Substitutions in an antibody Fv modelled against Immunity protein 53

A phenylalanine that directly followed a pair of aspartates in a helix summed up the site studied here, a surface on which aromatic and acidic side chains lay close together. The target was Immunity protein 53 from Streptosporangiaceae, or possibly one domain of it, and the binder was an antibody Fv. All structures and effects described here were predicted by computation, and none was tested in an experiment.

Target sequence: MLQDRRRDAIRMLDESDRPHLYWHGVDDDGHVWLFETVIDDGGEYWPVRHAELGSDGLARRYSWSHLEDEHGFLAEGPIYPDDFGLNSLTAEEFGTLWDALSQ

Starting design: VH: QVQLQESGPGLVKPSETLSLTCAVSGHSISGGYFWGWIRQPPGRGLEWIGSIYRGGRTSTNPSLKSRATISVDTSKNQFSLKLNSVTAADTAVYYCARRKFPKPRLAYWGQGTLVTVSS VL: DIQLTQSPSFLSASVGDRVTIICRASQGGLSTVAWYQQKPGKAPKLLIYASSRLQSGVPSRFSGSGSGTEFTLTISSLQPEDFATYYCQQSSKRLYTFGQGTKVEIK

This is the structural model for those sequences.
Amino acid sequence: MLQDRRRDAIRMLDESDRPHLYWHGVDDDGHVWLFETVIDDGGEYWPVRHAELGSDGLARRYSWSHLEDEHGFLAEGPIYPDDFGLNSLTAEEFGTLWDALSQ
Amino acid sequence: QVQLQESGPGLVKPSETLSLTCAVSGHSISGGYFWGWIRQPPGRGLEWIGSIYRGGRTSTNPSLKSRATISVDTSKNQFSLKLNSVTAADTAVYYCARRKFPKPRLAYWGQGTLVTVSS
Amino acid sequence: DIQLTQSPSFLSASVGDRVTIICRASQGGLSTVAWYQQKPGKAPKLLIYASSRLQSGVPSRFSGSGSGTEFTLTISSLQPEDFATYYCQQSSKRLYTFGQGTKVEIK
């Protein structure tokens, strides 16, 4: 039930008319990170989708329709792209990478 | 496994600078995204002091921003807190902590070190 | 800017009781909370993250719930080792905020 409320809130944000911004980066462990974010009323970037490709070669994708699995879950708070050294993507670039990580 | 250990003087005189170091083992400090300081006055609650992120950006509790400096020494795999112009109100147990990007939760804490501000 | 207020600040309960601790945020939103347990002389230990998820190694008698402005930590059957102070925590705008704590004493 609590996951249903978080799911609904993220879905509402994702489906709103607010701007979507897209980010990618590689951490020091070699994990690739992709984020689709929506800007909330307070100007913070909230993940509505994220994907990660671990050094083990396993891709993991999360969204409001797939909040969690045995490997992880959709990022639980706002992200700060410049604090993490993330680079912006276009929506098309994100979509291409996202679809490539479908499994 | 990441381990964190605070060190520094246990006694600091009023008006002086409190200096603490957190030694990081089991992980390169340059590889982590978030390294933070939290304090707890005796018998009271937890107060976040500030954090340093990958690339050297800091975020500091607004109530402490004018006095607190957080820095990293990658050659020693350590990060540090300096708190200027201390008073008795700065007496607390000081913890260092780490989180893994992008998660906001603080899963890794040092043991804590008591710093007393007294004449 | 976000303040977290816990209720109660103190409680005394018997082994086997159901204990509920409430954390209220001064502002609502999409943020989740984390819950920490702190025993005397020890660093806080993460119990619950993302409002409702159990940290690895934490007994299943602990559970979390809530969204928006109100969050709850529940201990379904209090055990003697659960004597501790409990803190909720939230982050927003690169700031970390802790609740004032709830001290749980076992009779």

Numbering ran sequentially along each chain, without an antibody scheme. Binder residues are marked heavy or light, and all others belong to the target.

In the starting model that phenylalanine, Phe84, was met by heavy Tyr33, Tyr53 and Phe101. The light chain covered target Trp46, Phe73 and Tyr80, while arginines from both chains paired with the target's acidic residues.

The first step, heavy Arg54Gly/Arg57Tyr, was predicted to weaken the interaction greatly. In CDR-H2, heavy Arg54 had formed a salt bridge with target Asp28, and heavy Arg57 another with Asp83. The variant could not be placed reliably on the target, so its contacts were unknown. Losing positive charge beside an acidic surface was a plausible cause, though the substitutions could not be judged separately.

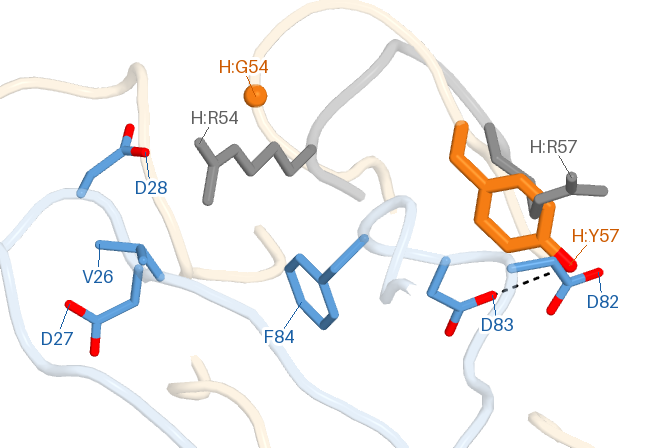
Heavy Arg54Gly/Arg57Tyr near target Asp28, Asp82 and Asp83, with old side chains in gray, new ones in orange and target residues in blue. The close-ups each come from a single predicted structure, whose polar contacts are dashed; the text goes by what most predictions agree on, which may be fewer bonds.

All told, the heavy Phe101Ala/light Arg94His variant was expected to bind far more weakly than the start. Heavy Phe101, in CDR-H3, had rested against target Trp33, Phe35, Phe84 and Leu86, while light Arg94, in CDR-L3, had paired with Asp82 and Asp83. Again no dependable arrangement emerged. Alanine lacks the bulk of a ring and histidine is mostly uncharged, so either change could have been costly.

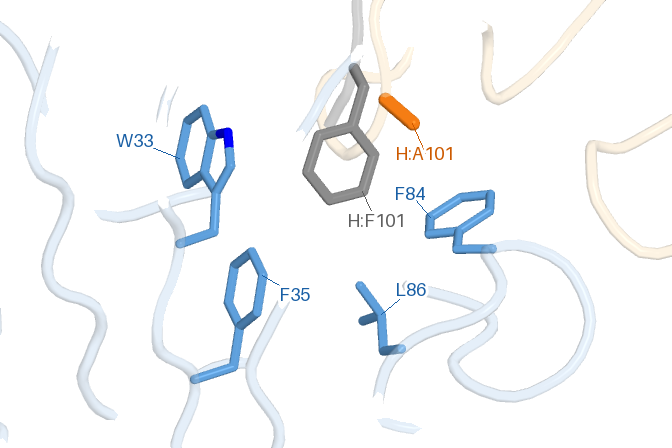
Heavy Phe101Ala with target Trp33, Phe35, Phe84 and Leu86.

As for heavy Lys100Arg in CDR-H3, modelled binding was looser than at the start. The lysine had only grazed target Asp29, whereas the arginine formed salt bridges with Asp27 and Asp29 and a hydrogen bond to His31. These apparently favorable contacts did not explain the result.

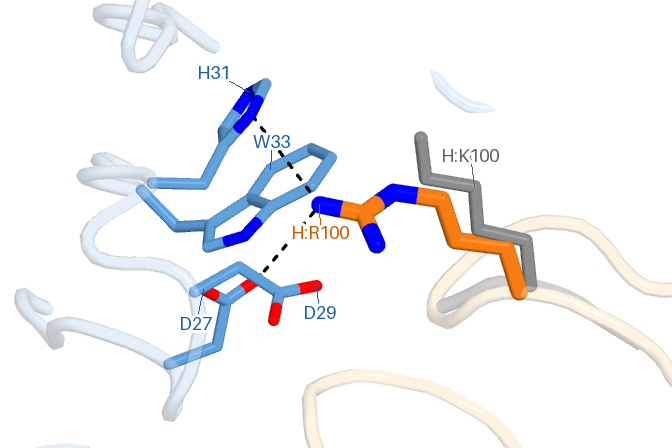
Heavy Lys100Arg with target Asp27, Asp29 and His31.

With light Arg53Leu in CDR-L2, predicted binding weakened. Leucine kept the contact with target Phe73 but could not replace the salt bridge to Glu68, and light Thr32 lost its hydrogen bond to the backbone of Glu76. Nonpolar contact alone seemed insufficient here, and the starting design remained the current lead.

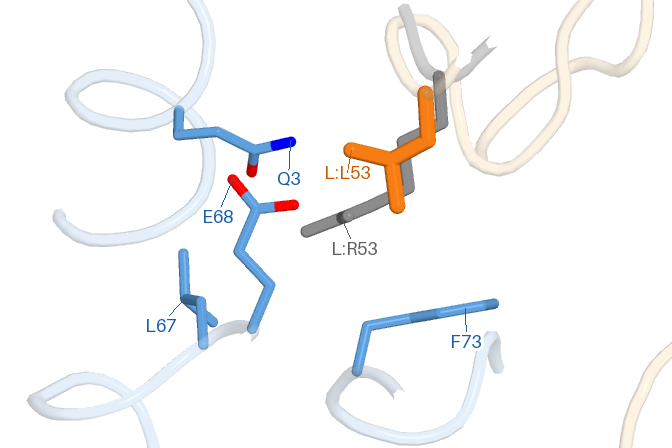
Light Arg53Leu with target Glu68 and Phe73.

The next step, heavy Ser59His/Lys103Asn, strengthened the computed interaction and became the current lead. In CDR-H2, heavy Ser59 had made no lasting contact, but histidine reached target Asp83 with a hydrogen bond. In CDR-H3, heavy Lys103 had only brushed Glu76, whereas asparagine lay against Phe73 and Glu76 and bonded to the latter's backbone, a bond that light Thr32 gave up. Either substitution, or both, could have supplied the gain.

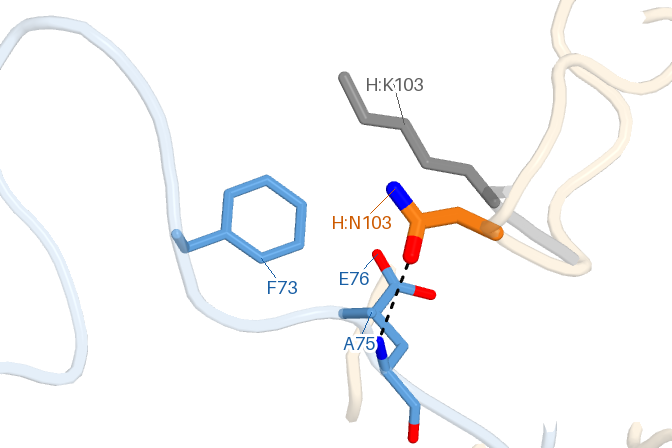
Heavy Lys103Asn with target Phe73, Ala75 and Glu76.

Overall, the heavy Phe101Tyr/light Arg94Ser variant was predicted to bind much more weakly than the current lead. The tyrosine kept target Phe35 and Phe84 but exchanged Trp33 for Ile79. The serine still touched Tyr80, without the arginine's backbone hydrogen bond to it or its salt bridge to Asp83. A hydroxyl in a nonpolar patch and a missing charge were both possible causes.

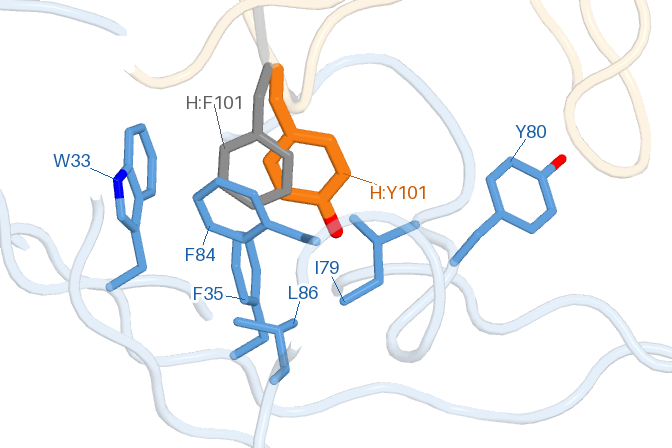
Heavy Phe101Tyr with target Trp33, Phe35, Ile79 and Phe84.

In the case of heavy Asn103Arg, modelled binding became tighter, and the substitution was carried forward. Arginine gave up the bond to the backbone of target Glu76 but formed salt bridges with Glu52 and Glu76, stayed against Phe73 and bonded to its backbone. Heavy Lys100 also gained a salt bridge to Asp29. Because the original lysine at heavy 103 had scarcely engaged the target, arginine's reach and broad hydrogen-bonding group probably mattered alongside its charge.

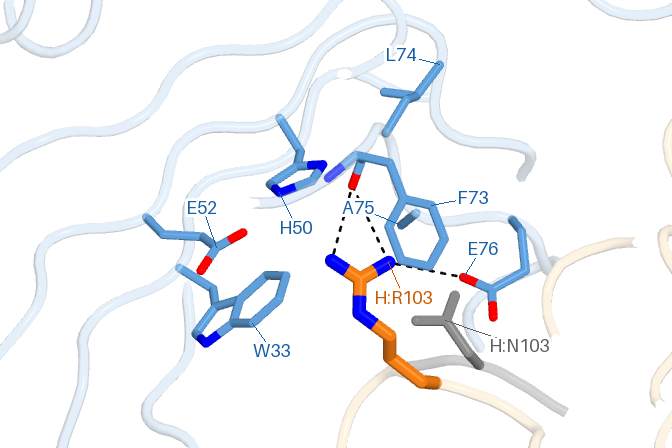
Heavy Asn103Arg with target Glu52, Phe73 and Glu76.

With heavy Phe101Tyr/light Ser92Lys, predicted binding fell sharply. Heavy Phe101 had touched target Asp27, Trp33, Phe35, Phe84 and Leu86, of which tyrosine kept only Phe84. In CDR-L3, the serine's hydrogen bond to Glu44 gave way to a lysine that merely skimmed Glu44 and Tyr80. Tyrosine again appeared to fit poorly, although it was again accompanied by another change.

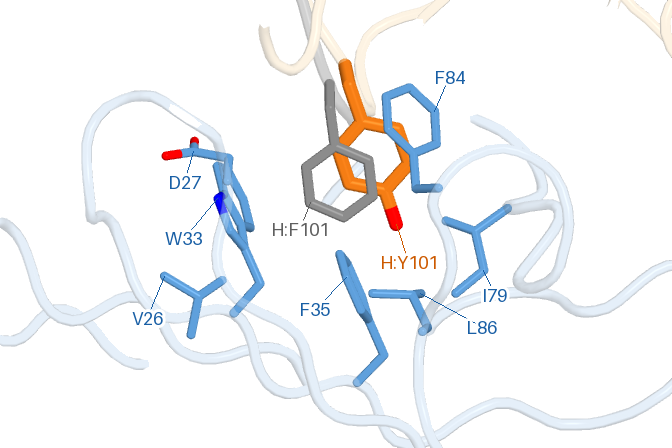
Heavy Phe101Tyr with target Asp27, Trp33, Phe35, Phe84 and Leu86.

The main finding for heavy Arg54Ala/Arg99Gly was a much weaker computed interaction. Heavy Arg54 had by then only marginal contact with target Val26 and Asp83, and alanine remained just within reach of Asp83. Heavy Arg99, in CDR-H3, had leaned on Phe84, a contact that glycine lost. The binder shifted on the target, suggesting that one or both arginines helped to position the loops.

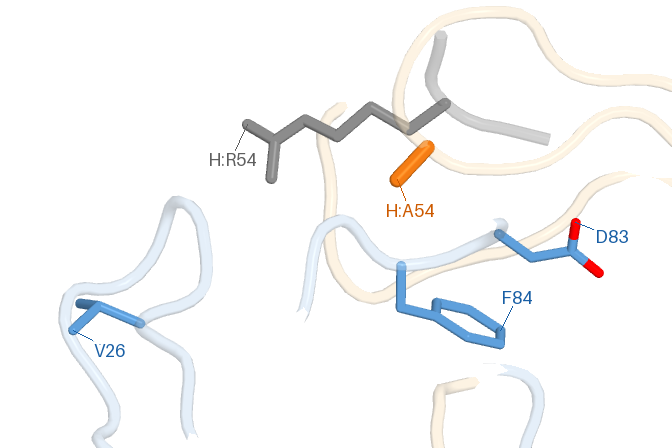
Heavy Arg54Ala with target Val26, Asp83 and Phe84.

All told, heavy Lys100Arg, now made on the current lead, was expected to bind far more weakly. Lysine had lain against target Asp28 and paired with Asp29, while arginine made only glancing contact with Asp27, His31 and Trp33. Heavy Tyr33 and Phe101 also lost contacts. Arginine had thus fared worse both with and without salt bridges, which suggested that its bulkier end suited this loop position poorly.

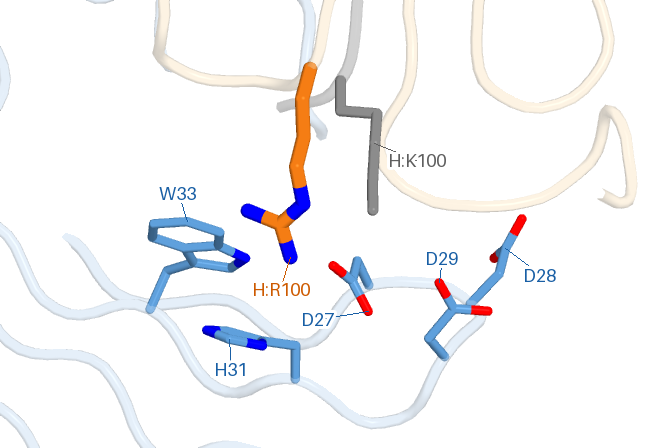
Heavy Lys100Arg with target Asp27, Asp28, Asp29, His31 and Trp33.

As for heavy Tyr53Arg in CDR-H2, modelled binding was much looser. The tyrosine had covered target Asp83 and Phe84, but arginine kept only Phe84 and formed no salt bridge. Heavy Arg57 also ceased to rest on Asp82 and Asp83. The ring's shape seemed more useful here than an added charge.

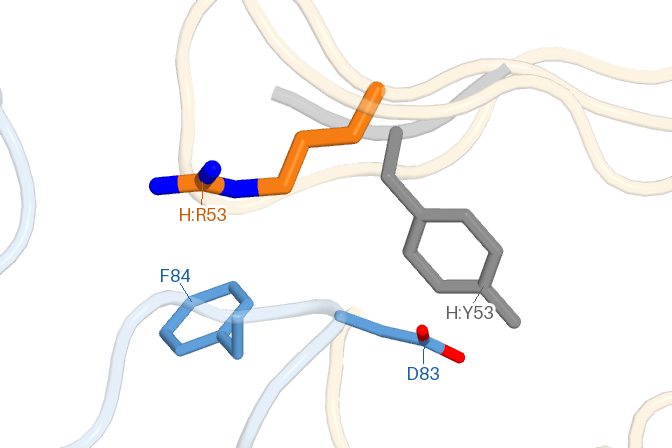
Heavy Tyr53Arg with target Asp83 and Phe84, the old binder superimposed on the new pose.

With heavy Phe101Leu/light Arg53Ala, predicted binding weakened greatly. Leucine retained only target Phe84 from the patch that phenylalanine had spanned, and alanine lost both Glu68 and Phe73. Heavy Arg103 also lost its bond to the Phe73 backbone. Both replacements were probably too small, although their shares of the loss were unresolved.

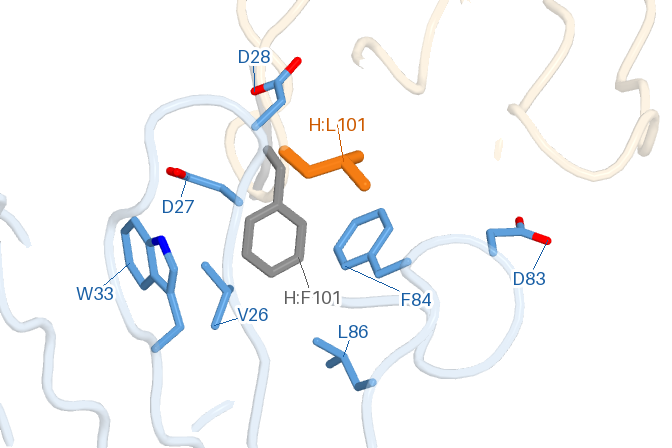
Heavy Phe101Leu with target Asp27, Trp33, Phe84 and Leu86.

The effect of heavy Pro102Ile/light Lys93Val was a much weaker computed interaction. In CDR-H3, isoleucine preserved the proline's contacts with target Trp33 and Phe35 and added Ala75. In CDR-L3, valine lay against Tyr80 and Phe84, but the lysine's backbone hydrogen bonds to Glu44 and Tyr80 were gone. The new nonpolar contacts may have failed to offset the loss of those bonds or of proline's rigidity.

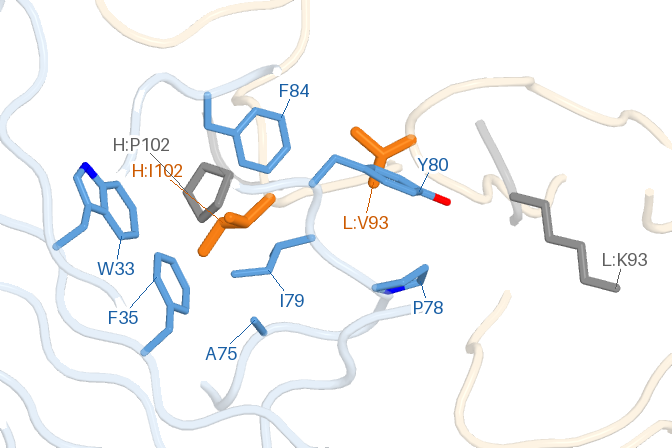
Heavy Pro102Ile/light Lys93Val with target Trp33, Phe35, Ala75, Tyr80 and Phe84.

Taken together, heavy Gly31Ser/Trp35Tyr gave a variant predicted to bind more strongly, and it became the current lead. Both positions lay in CDR-H1. The glycine had faintly touched target Asp28, and serine did the same with Asp27 and Asp28, while neither aromatic residue at heavy 35 made steady contact. The contacts did not explain the gain, though an effect on loop shape was possible.

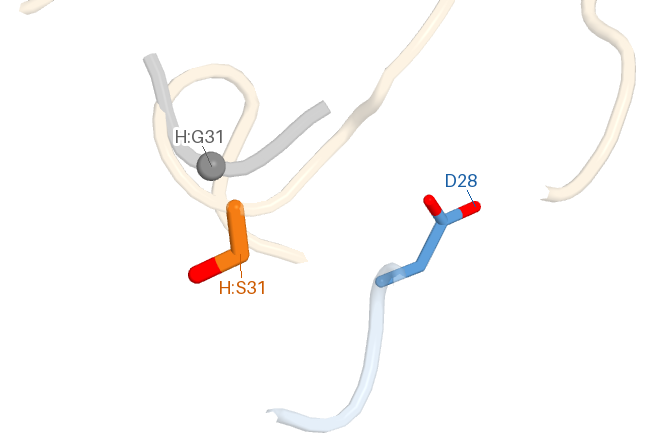
Heavy Gly31Ser with target Asp28.

Regarding light Ser31Arg in CDR-L1, modelled binding was about the same as that of the current lead, and the substitution was not kept. Serine had hardly reached target Trp46, whereas arginine lay against it and paired with Glu44. The cost of ordering a long side chain and stripping water from its charge may have cancelled the benefit.

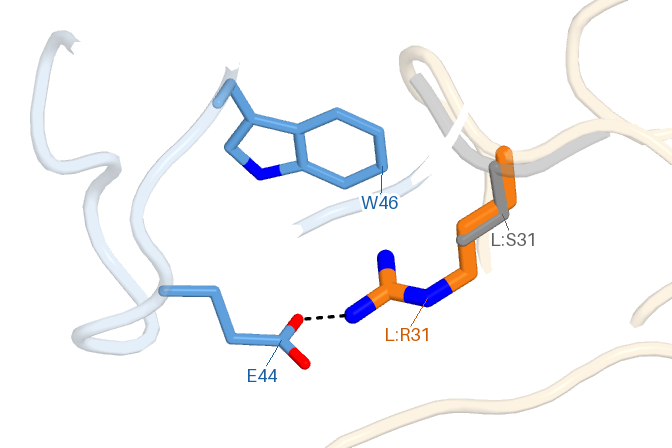
Light Ser31Arg with target Glu44 and Trp46.

With heavy Arg54His, predicted binding dropped steeply. The arginine's hydrogen bond to the backbone of target Val26 was replaced by a slight contact with Asp28. Heavy Ser31 gained hydrogen bonds to Asp28, but heavy Arg98 and Lys100 lost their salt bridges to Asp28 and Asp29, and heavy Tyr33 left Phe84. The arginine appeared to support an arrangement extending beyond its own contact.

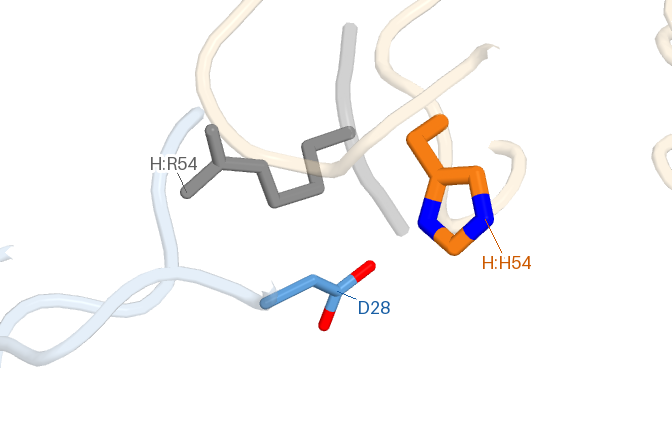
Heavy Arg54His with target Asp28, the old binder superimposed on the new pose.

The best design overall carried heavy Gly31Ser/Trp35Tyr/Ser59His/Lys103Arg and an unchanged light chain. It was predicted to bind far better than the start, with a confidently modelled interface.

Final design: VH: QVQLQESGPGLVKPSETLSLTCAVSGHSISSGYFYGWIRQPPGRGLEWIGSIYRGGRTHTNPSLKSRATISVDTSKNQFSLKLNSVTAADTAVYYCARRKFPRPRLAYWGQGTLVTVSS VL: DIQLTQSPSFLSASVGDRVTIICRASQGGLSTVAWYQQKPGKAPKLLIYASSRLQSGVPSRFSGSGSGTEFTLTISSLQPEDFATYYCQQSSKRLYTFGQGTKVEIK

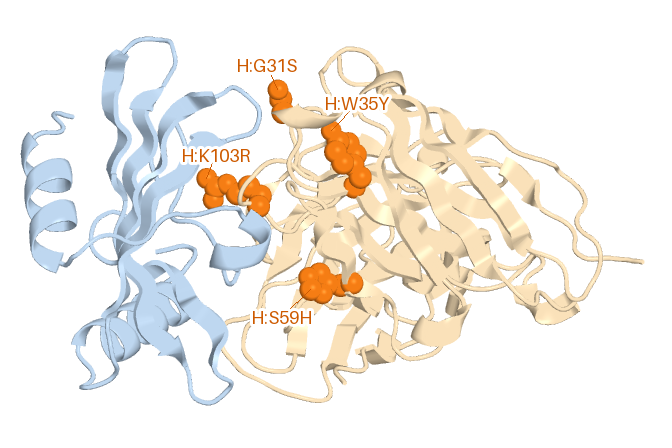
The whole final complex, with the target in pale blue, the binder in pale orange and the side chains that differ from the start as orange spheres.

The predictions favored a binder that covered the target's aromatic residues with rings and met the surrounding acids with well-placed positive charges. Phenylalanine at heavy 101 and proline at heavy 102 suited the patch formed by target Trp33, Phe35, Phe84 and Leu86, with tyrosine at heavy 53 over Asp83 and Phe84. Single substitutions supported arginine at heavy 103 for Phe73 and Glu76, lysine at heavy 100 for Asp29, arginine at heavy 54 near Val26, and arginine at light 53 for Glu68. The evidence for heavy Phe101 and Pro102 came only from paired changes, as did that for heavy Arg57, heavy His59 and light Arg94 around Asp83, light Lys93 at Glu44 and Tyr80, and heavy Ser31 and Tyr35.

The predictions disfavored variants that shrank or hydroxylated heavy Phe101, removed the interface arginines, or traded backbone hydrogen bonds for nonpolar contact. They also gave no general reward for adding arginine against this acidic surface: it improved predicted binding at heavy 103, made little difference at light 31, and weakened it at heavy 53 and heavy 100.